Nanobody edits against a SAV0927 family protein

The target was a SAV0927 family protein from Gracilibacillus.

Target sequence: MKKLTLSYIKDEKQNSETRLISFIGNTIRFDLAIIQSPLFHPDLLVIDLNTNKYSKIQLDTLLEPNYVEHTFQYNEMEADDIKKYLSPIIAAYK

Starting nanobody sequence: EVQLVESGGGLVQPGGSLRLSCAASDYTVTIYLMGWYRQAPGKGREFVAAISLDGNTAYADSVKGRFTISRDNSKNTVYLQMNSLRAEDTAVYYCAAWTLDGGPSQYWGQGTQVTVSS

Structure prediction before any mutation:
Amino acid sequence: MKKLTLSYIKDEKQNSETRLISFIGNTIRFDLAIIQSPLFHPDLLVIDLNTNKYSKIQLDTLLEPNYVEHTFQYNEMEADDIKKYLSPIIAAYK
Amino acid sequence: EVQLVESGGGLVQPGGSLRLSCAASDYTVTIYLMGWYRQAPGKGREFVAAISLDGNTAYADSVKGRFTISRDNSKNTVYLQMNSLRAEDTAVYYCAAWTLDGGPSQYWGQGTQVTVSS
């Protein structure tokens, strides 16, 4: 008799640092969670807490045309806001 | 093409102050973020401070309260005021800039030596 067994390819626990930031953009308020973990390195996981959309972020992808517009579904003004406020913060991470 | 020219490094006693400057050569390119990194002998490069076009800043924990970053957008120049210097601040300080001209581009200066020694 053959038993169906599920197995994990990976099952790990890791500590992460979560930074919470809020700011007023040109048209909306942003409430973001920034998660640093070895699992995502060199990316940071950025979550928009108002929409629950998220993106893996480095400085290059943050500044890449259309990237945050696509991943967060931001318009141009919202994308410009997040780039301005988040870029110095992202630069600070290893 | 953006070139970064650093100045203001030198030898200083502990508790002293230095002011670093970094000027970008190309006034037609929007420099979205400017910042400072440092590298001590035998160590990796570490973040010091950054400032965005709109004046938003970030600092490494090790320098908060002692270092102040500022920029003059009309001159495409970033400054780092370093107060209460310590021996552990001894490093080569590199200016960095991130532009958005046809896509993200990152530029580095050649570095300026800061030595804090009694």
């Amino acid at each position: 008799m053959k038993k169906l067994t599920l197995s994990y390819i990976k099952d790990e626990k890791q500590n992460s640092e979560t930074r919470l930031i809020s700011f007023i953009g040109n048209t909306i308020r942003f409430d973001l969670a920034i998660i640093q973990s070895p699992l995502f390195h060199p990316d940071l996981l950025v979550i928009d807490l108002n929409t629950n959309k998220y993106s893996k972020i480095q400085l290059d992808t943050l500044l890449e045309p259309n990237y945050v517009e696509h991943t967060f579904q931001y318009n141009e003004m919202e994308a410009d806001d997040i780039k301005k406020y988040l870029s110095p913060i992202i630069a600070a991470y290893k | 093409e953006v070139q970064l020219v650093e100045s203001g490094g030198g030898l200083v006693q502990p508790g002293g102050s230095l002011r670093l400057s970094c000027a970008a050569s190309d006034y037609t390119v929007t420099i979205y973020l400017m910042g400072w990194y440092r590298q001590a002998p035998g160590k990796g490069r570490e973040f010091v401070a950054a400032i965005s076009l709109d004046g938003n800043t970030a600092y490494a924990d090790s320098v908060k309260g002692r270092f102040t970053i500022s920029r003059d957008n009309s001159k495409n120049t970033v400054y780092l005021q370093m107060n209460s210097l310590r021996a552990e601040d001894t490093a080569v300080y590199y200016c960095a800039a991130w532009t958005l001209d046809g896509g993200p581009s990152q530029y580095w200066g050649q570095g300026t030596q800061v030595t804090v020694s009694s």

All structures and outcomes described here are predictions from a structural model, plausible but not verified by measurement.

The first variant, L33A/D54S/G103R, scored far below the starting design, which served as the reference. The binder's Leu33, in CDR1, had rested against target Leu59, Ser87 and Pro88, while its Asp54, in CDR2, formed a salt bridge with target Lys84. Gly103 in CDR3 had only grazed target Pro65. The variant could not be placed reliably, perhaps because it gave up both hydrophobic packing and a charge pair.

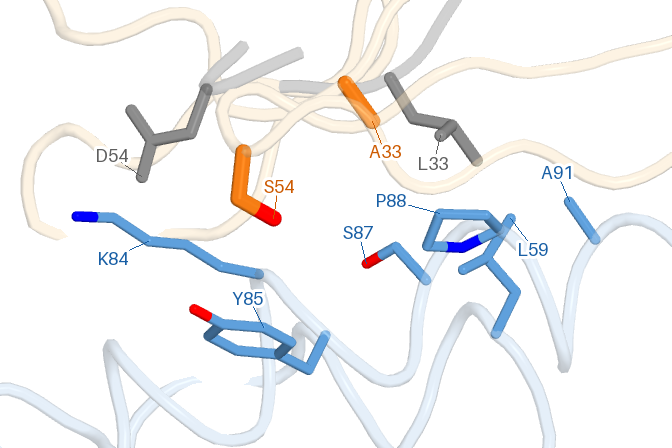
L33A and D54S near target Leu59, Lys84 and Pro88, with old side chains in gray, new ones in orange and target residues in blue. Only one of the repeated predictions is pictured each time, with dashes for its possible hydrogen bonds; the description keeps to bonds found in a majority of the models.

D54S/A58G/L100R was predicted to be very damaging, and no dependable binding geometry emerged. Serine removed the charge facing target Lys84, glycine removed the methyl group touching target Pro88, and arginine put a charge where the binder's Leu100 had met target Leu63. Any of these could have contributed.

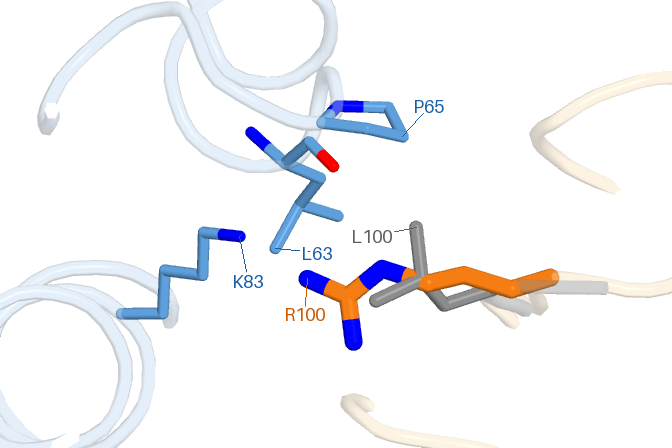
L100R overlaid on the reference pose, near target Leu63, Pro65 and Lys83.

L100I/P104Y, both in CDR3, was predicted to be beneficial and became the reference. The binder's Ile100 kept the contact with target Leu63. Its Pro104 had touched target Leu63 and Glu64, whereas Tyr104 lay against target Leu59, Asp60 and Leu63. Binder Ser52 also gained packing against target Lys84. A broad aromatic ring may cover the target's leucines better than proline, although the two edits were not tested apart.

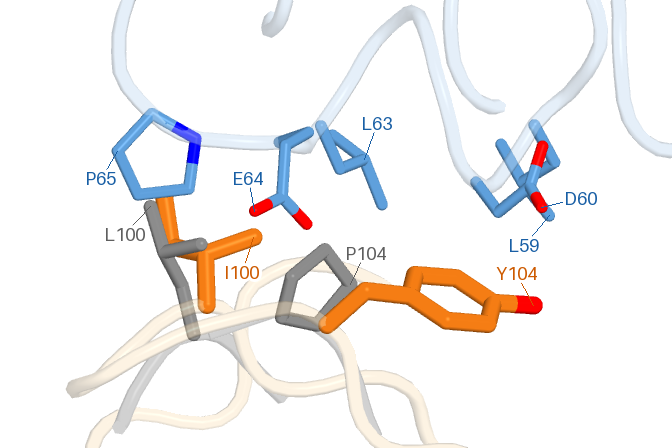
P104Y and L100I beside target Leu59, Asp60, Leu63 and Glu64.

Next, S52D/Y104D scored far below the new reference, with no reliable placement. The binder's Ser52 had hydrogen-bonded to the backbone of target Lys84 and touched Pro88, a setting that may leave a carboxylate short of water. Aspartate at binder position 104 replaced the ring covering the target's leucines and may also have been repelled by target Asp60.

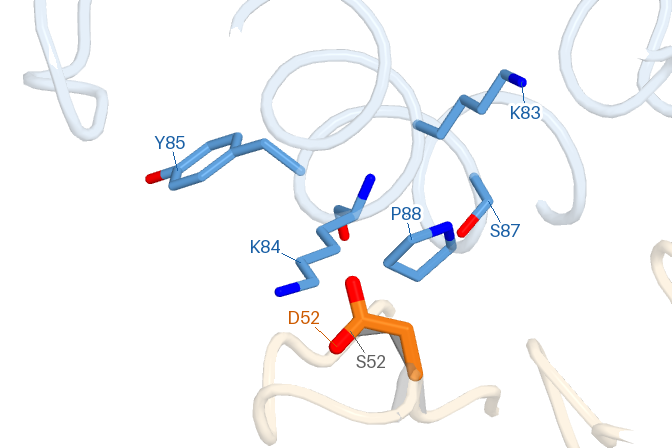
S52D superimposed on the reference pose, with target Lys84, Ser87 and Pro88.

V29I/N56Y/Q106E was predicted to bind better, and all three edits were carried into the reference. The binder's Asn56, in CDR2, had leaned on target Tyr85; Tyr56 kept that contact and added a hydrogen bond to it. Binder Glu106, in CDR3, formed a salt bridge with target Lys94, where glutamine had found no steady partner. Position 29 in CDR1 had no lasting target contact before or after.

Elsewhere, binder Tyr37 and Trp98 now met target Lys94, and binder Ala58 reached target Ile89. The aromatic pairing and new charge pair are both plausible sources of the gain.

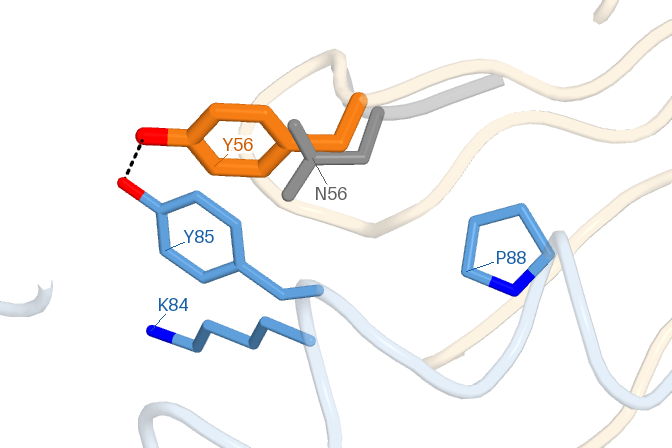
N56Y alongside target Lys84, Tyr85 and Pro88.

In CDR1, Y32I/L33K was predicted to be very harmful. The binder's Tyr32 had lain against target Leu63 and Lys83, which the smaller isoleucine might not span. Lysine brought a charge to the largely nonpolar site between target Leu59 and Pro88. These remain guesses, since the variant's position on the target was uncertain.

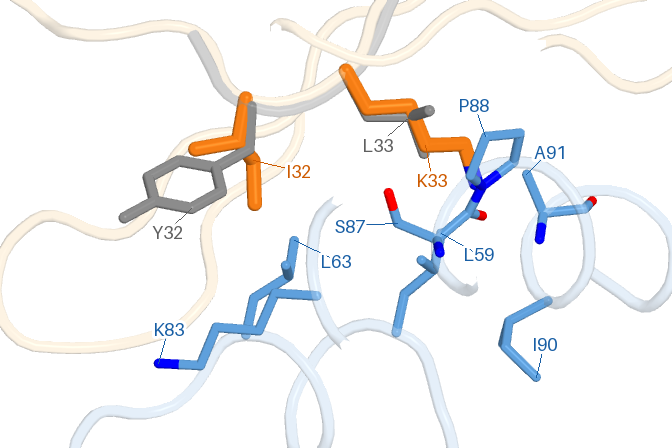
L33K and Y32I laid over the reference pose, near target Leu59, Leu63, Lys83 and Pro88.

Y32S/L33Y also scored far below the reference and produced no convincing complex. No charge was introduced here, so size may have mattered: serine offered little surface to target Leu63 and Lys83, while tyrosine may have crowded the space that leucine had filled against target Leu59, Ser87 and Pro88.

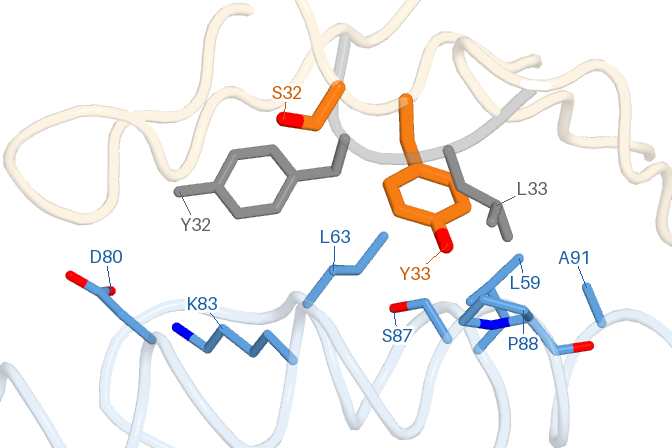
L33Y and Y32S with target Leu59, Leu63, Lys83 and Pro88.

With L33D/S52R/D54A, the nanobody was predicted to bind much worse, and its orientation was unresolved. Binder Leu33 and Ser52 had both touched target Pro88, whose ring offers nothing to compensate a nearby charge. Alanine at binder position 54 also removed the acid that had paired with target Lys84.

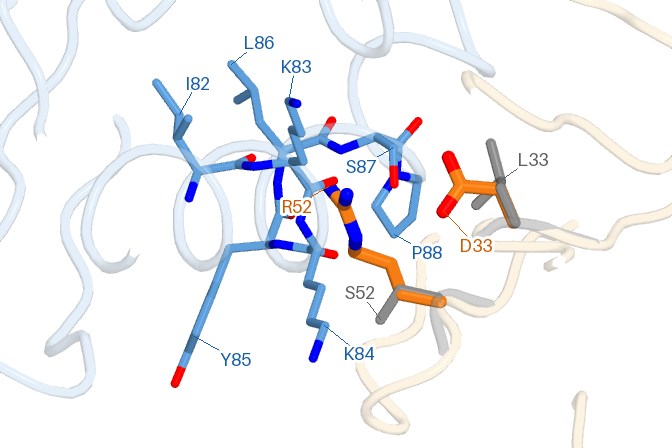
S52R and L33D overlaid on the reference pose, beside target Lys84, Ser87 and Pro88.

The CDR3 pair W98K/I100Y was predicted to be strongly deleterious, leaving no trustworthy arrangement to inspect. The binder's Trp98 had contacted target Leu59 and Lys94, so lysine traded a large ring for a positive charge near another. Tyrosine may also have fitted poorly where binder Ile100 had met target Leu63.

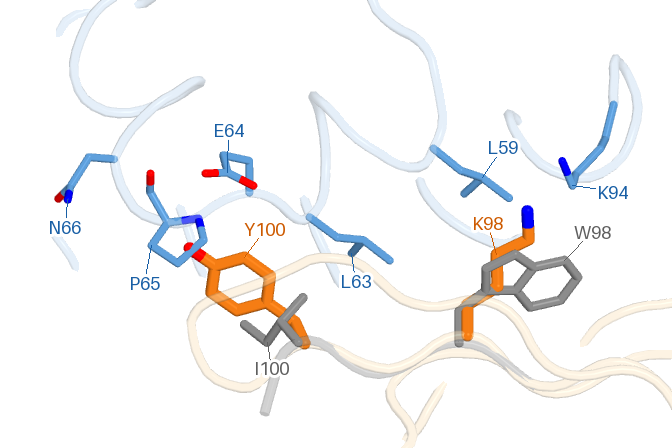
W98K and I100Y placed on the reference pose, with target Leu59, Leu63 and Lys94.

A50F/T57M, in CDR2, scored far below the reference. The binder's Phe50 kept alanine's contact with target Pro88 and reached Ala91, but binder Phe47 lost its contact with target Ala91 and binder Ser52 lost target Pro88. Binder Met57, like the threonine before it, only brushed that proline. The added ring seems to have made its new contact at its neighbors' expense.

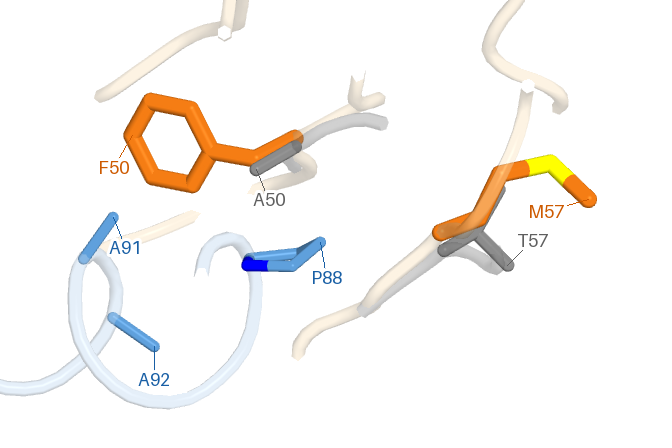
A50F and T57M near target Pro88, Ala91 and Ala92.

Y56N/Y104P restored two starting residues and was predicted to be very harmful. Binder Asn56 still touched target Tyr85, but hydrogen-bonded to the backbone of target Lys84 instead. Binder Pro104 made no consistent contact, and Ala58 lost target Ile89. This supported the value of the two tyrosines together, without showing how much each supplied.

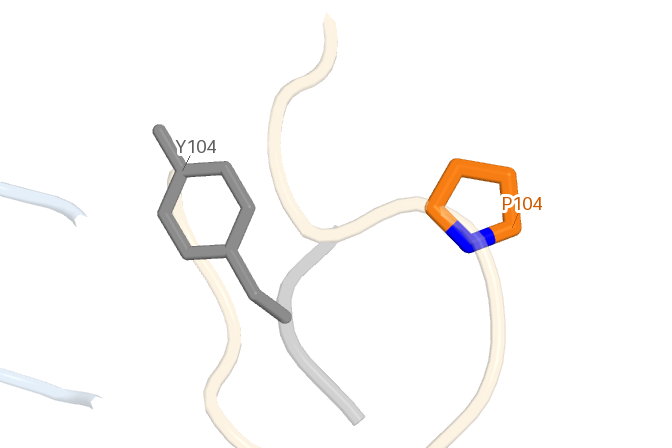
Y104P with the old binder laid onto the new pose, and no target residue close enough to be drawn.

L33Y/I100V scored far below the reference and could not be positioned with confidence. Tyrosine may again have been too bulky for the site beside target Leu59, Ser87 and Pro88, this time with binder Tyr32 intact. Valine, however, also shortened the side chain facing target Leu63, so the loss cannot be assigned to either edit alone.

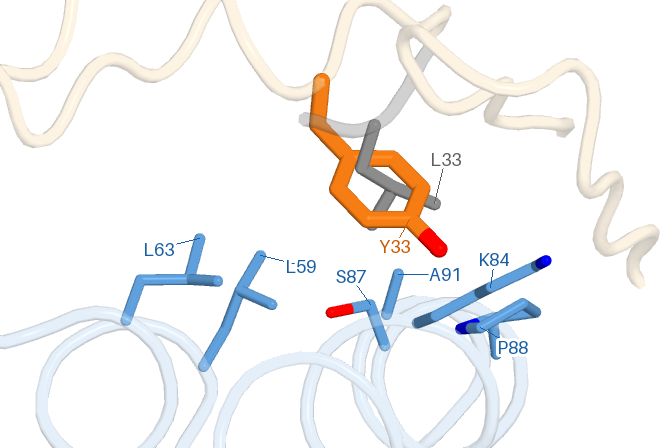
L33Y near target Leu59, Ser87 and Pro88.

For S52V/E106Q, binding was predicted to be much worse. Binder Val52 still met target Pro88, but neutral Gln106 lost the salt bridge to target Lys94. The binder's Tyr37 also lost that lysine, its Tyr56 lost the hydrogen bond to target Tyr85, and its Ala58 lost target Ile89. The missing charge, the branched valine or both may have shifted the fit.

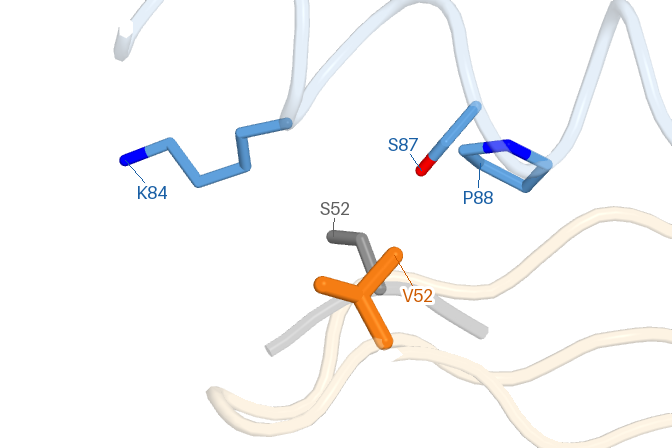
S52V next to target Lys84, Ser87 and Pro88.

L33F/S52D/D54M was predicted to be highly damaging, with no clear placement on the target. Phenylalanine kept binder position 33 hydrophobic but enlarged it beside target Leu59 and Pro88. Aspartate put a charge where serine had touched the same proline, and methionine could not replace the salt bridge to target Lys84.

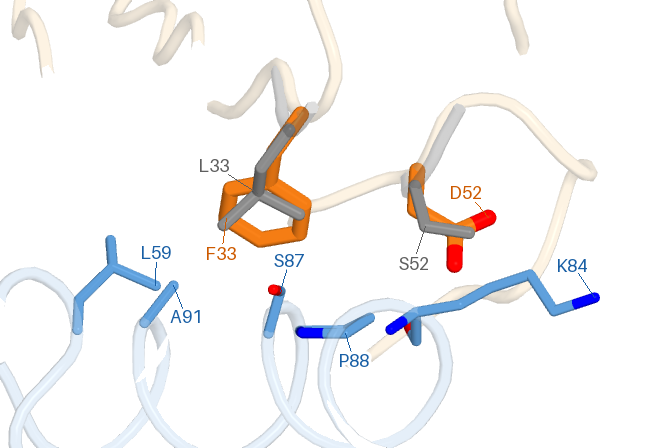
L33F and S52D with target Leu59, Lys84, Ser87 and Pro88.

The variant L33E/Y104F/E106D scored far below the reference, and its binding geometry was uncertain. Glutamate introduced a charge where leucine had met target Leu59 and Pro88, which looks like the harshest change. The other edits could also have mattered, removing the hydroxyl from the ring beside target Asp60 and shortening the acid that had reached target Lys94.

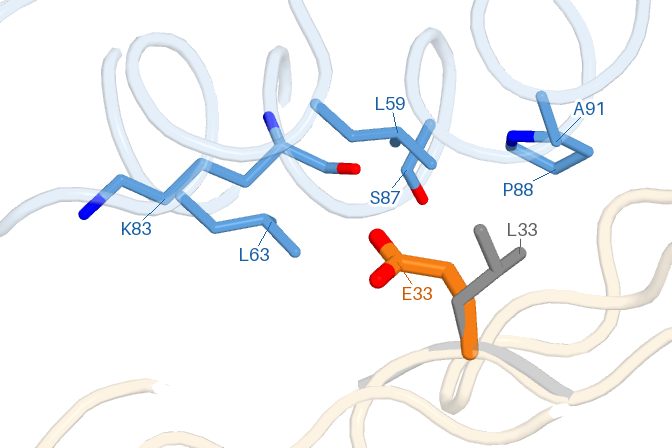
L33E overlaid on the reference pose, near target Leu59, Ser87 and Pro88.

A50L/L53Y was predicted to be strongly deleterious. Binder position 53 stayed out of steady contact with either side chain. Binder Leu50, like phenylalanine earlier, kept target Pro88 and added Ala91, again as binder Phe47 lost that alanine. Binder Tyr32 also lost target Lys83, and binder Leu33 lost target Pro88. Extra bulk at position 50 may hold the surrounding surfaces apart.

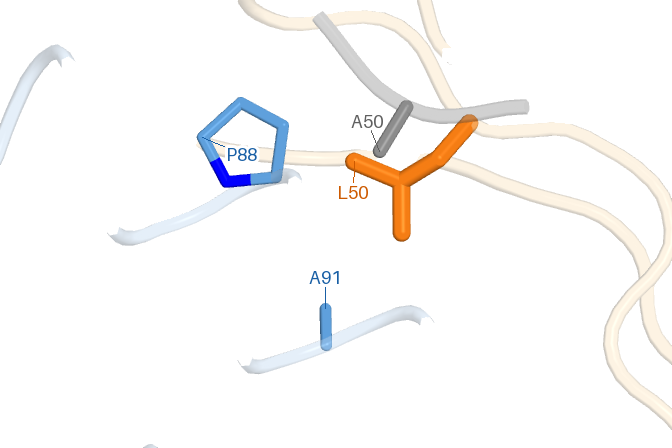
A50L beside target Pro88 and Ala91.

A50P/Y104F was predicted to bind worse, though the drop was smaller than with the other edits at position 50. Binder Phe104 kept tyrosine's contacts with target Leu59, Asp60 and Leu63, while binder Pro50 touched target Ala91 as well as Pro88. The binder's Tyr32, Ser52 and Asp54 lost packing against target Lys83, Pro88 and Lys84, respectively. That pattern suggests a disturbance from the proline, although the missing hydroxyl cannot be ruled out.

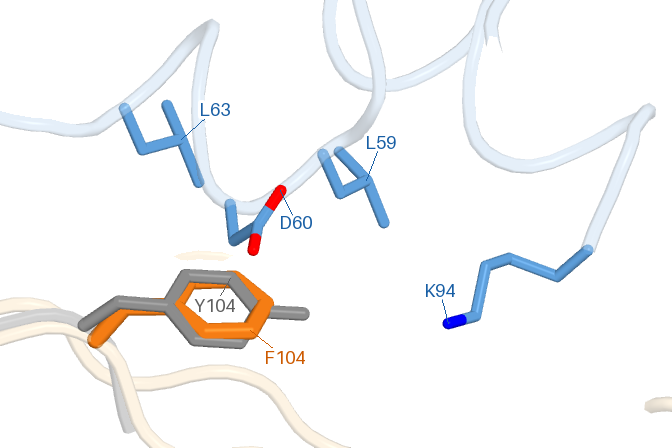
Y104F with target Leu59, Asp60, Leu63 and Lys94.

D54K/Y56H/I100M was predicted to be very harmful and gave no dependable complex. Lysine turned the attraction to target Lys84 into a likely repulsion. Histidine offered target Tyr85 a smaller ring without the hydroxyl, and methionine replaced the isoleucine against target Leu63 with a more flexible chain.

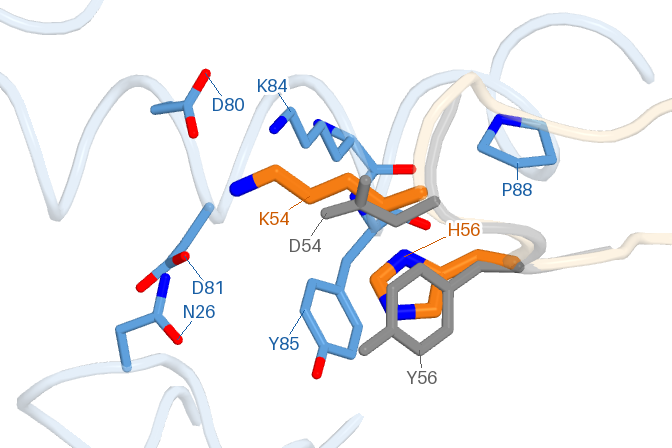
Y56H and D54K laid over the reference pose, near target Asp80, Asp81, Lys84 and Tyr85.

L33I/Y56D scored far below the reference, with its orientation again unsettled. Aspartate removed the ring that had packed against and hydrogen-bonded to target Tyr85. Isoleucine matched leucine in size, but branches closer to the backbone and may have fitted differently against target Leu59, Ser87 and Pro88.

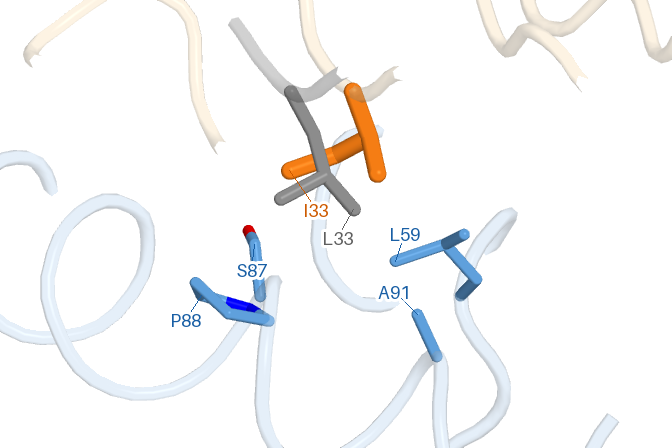
L33I beside target Leu59, Ser87, Pro88 and Ala91.

The best design overall was the starting nanobody with V29I/N56Y/L100I/P104Y/Q106E. It scored far above the start, and its interface was predicted with moderate confidence.

Final nanobody sequence: EVQLVESGGGLVQPGGSLRLSCAASDYTITIYLMGWYRQAPGKGREFVAAISLDGYTAYADSVKGRFTISRDNSKNTVYLQMNSLRAEDTAVYYCAAWTIDGGYSEYWGQGTQVTVSS

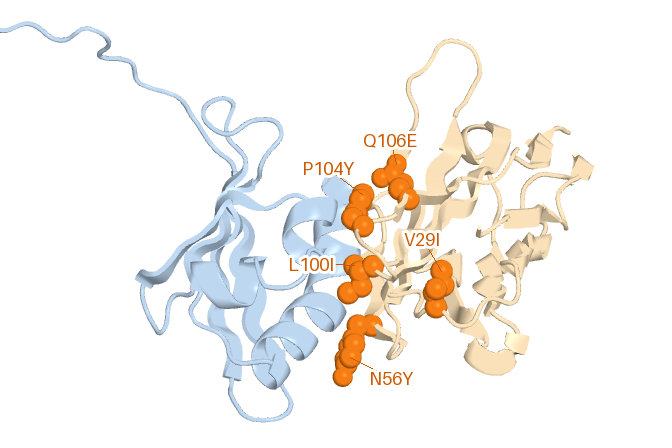
The whole final complex, with the target in pale blue, the binder in pale orange and the side chains that differ from the start as orange spheres.

The predictions favor a binder that covers two nonpolar patches on this target and pairs acids with nearby lysines. Over target Leu59 and Leu63, they favor aromatic rings at binder positions 32, 98 and 104 and an aliphatic side chain such as isoleucine at 100. Around target Pro88, they favor leucine at binder position 33, which also reaches target Leu59, and small residues at 50, 52 and 58. Tyrosine at binder position 56 suits target Tyr85, while binder Asp54 and Glu106 pair with target Lys84 and Lys94. The framework's Tyr37 and Phe47 met target Ala91 but were never varied.

The predictions argue against charges facing either nonpolar patch, extra bulk at binder position 50, a change of size or shape at 33, and the loss of the interface rings or either acid. Every variant combined several edits, so these preferences are inferred from patterns. The most repeated was at binder Leu33: every variant that replaced it scored far below its reference.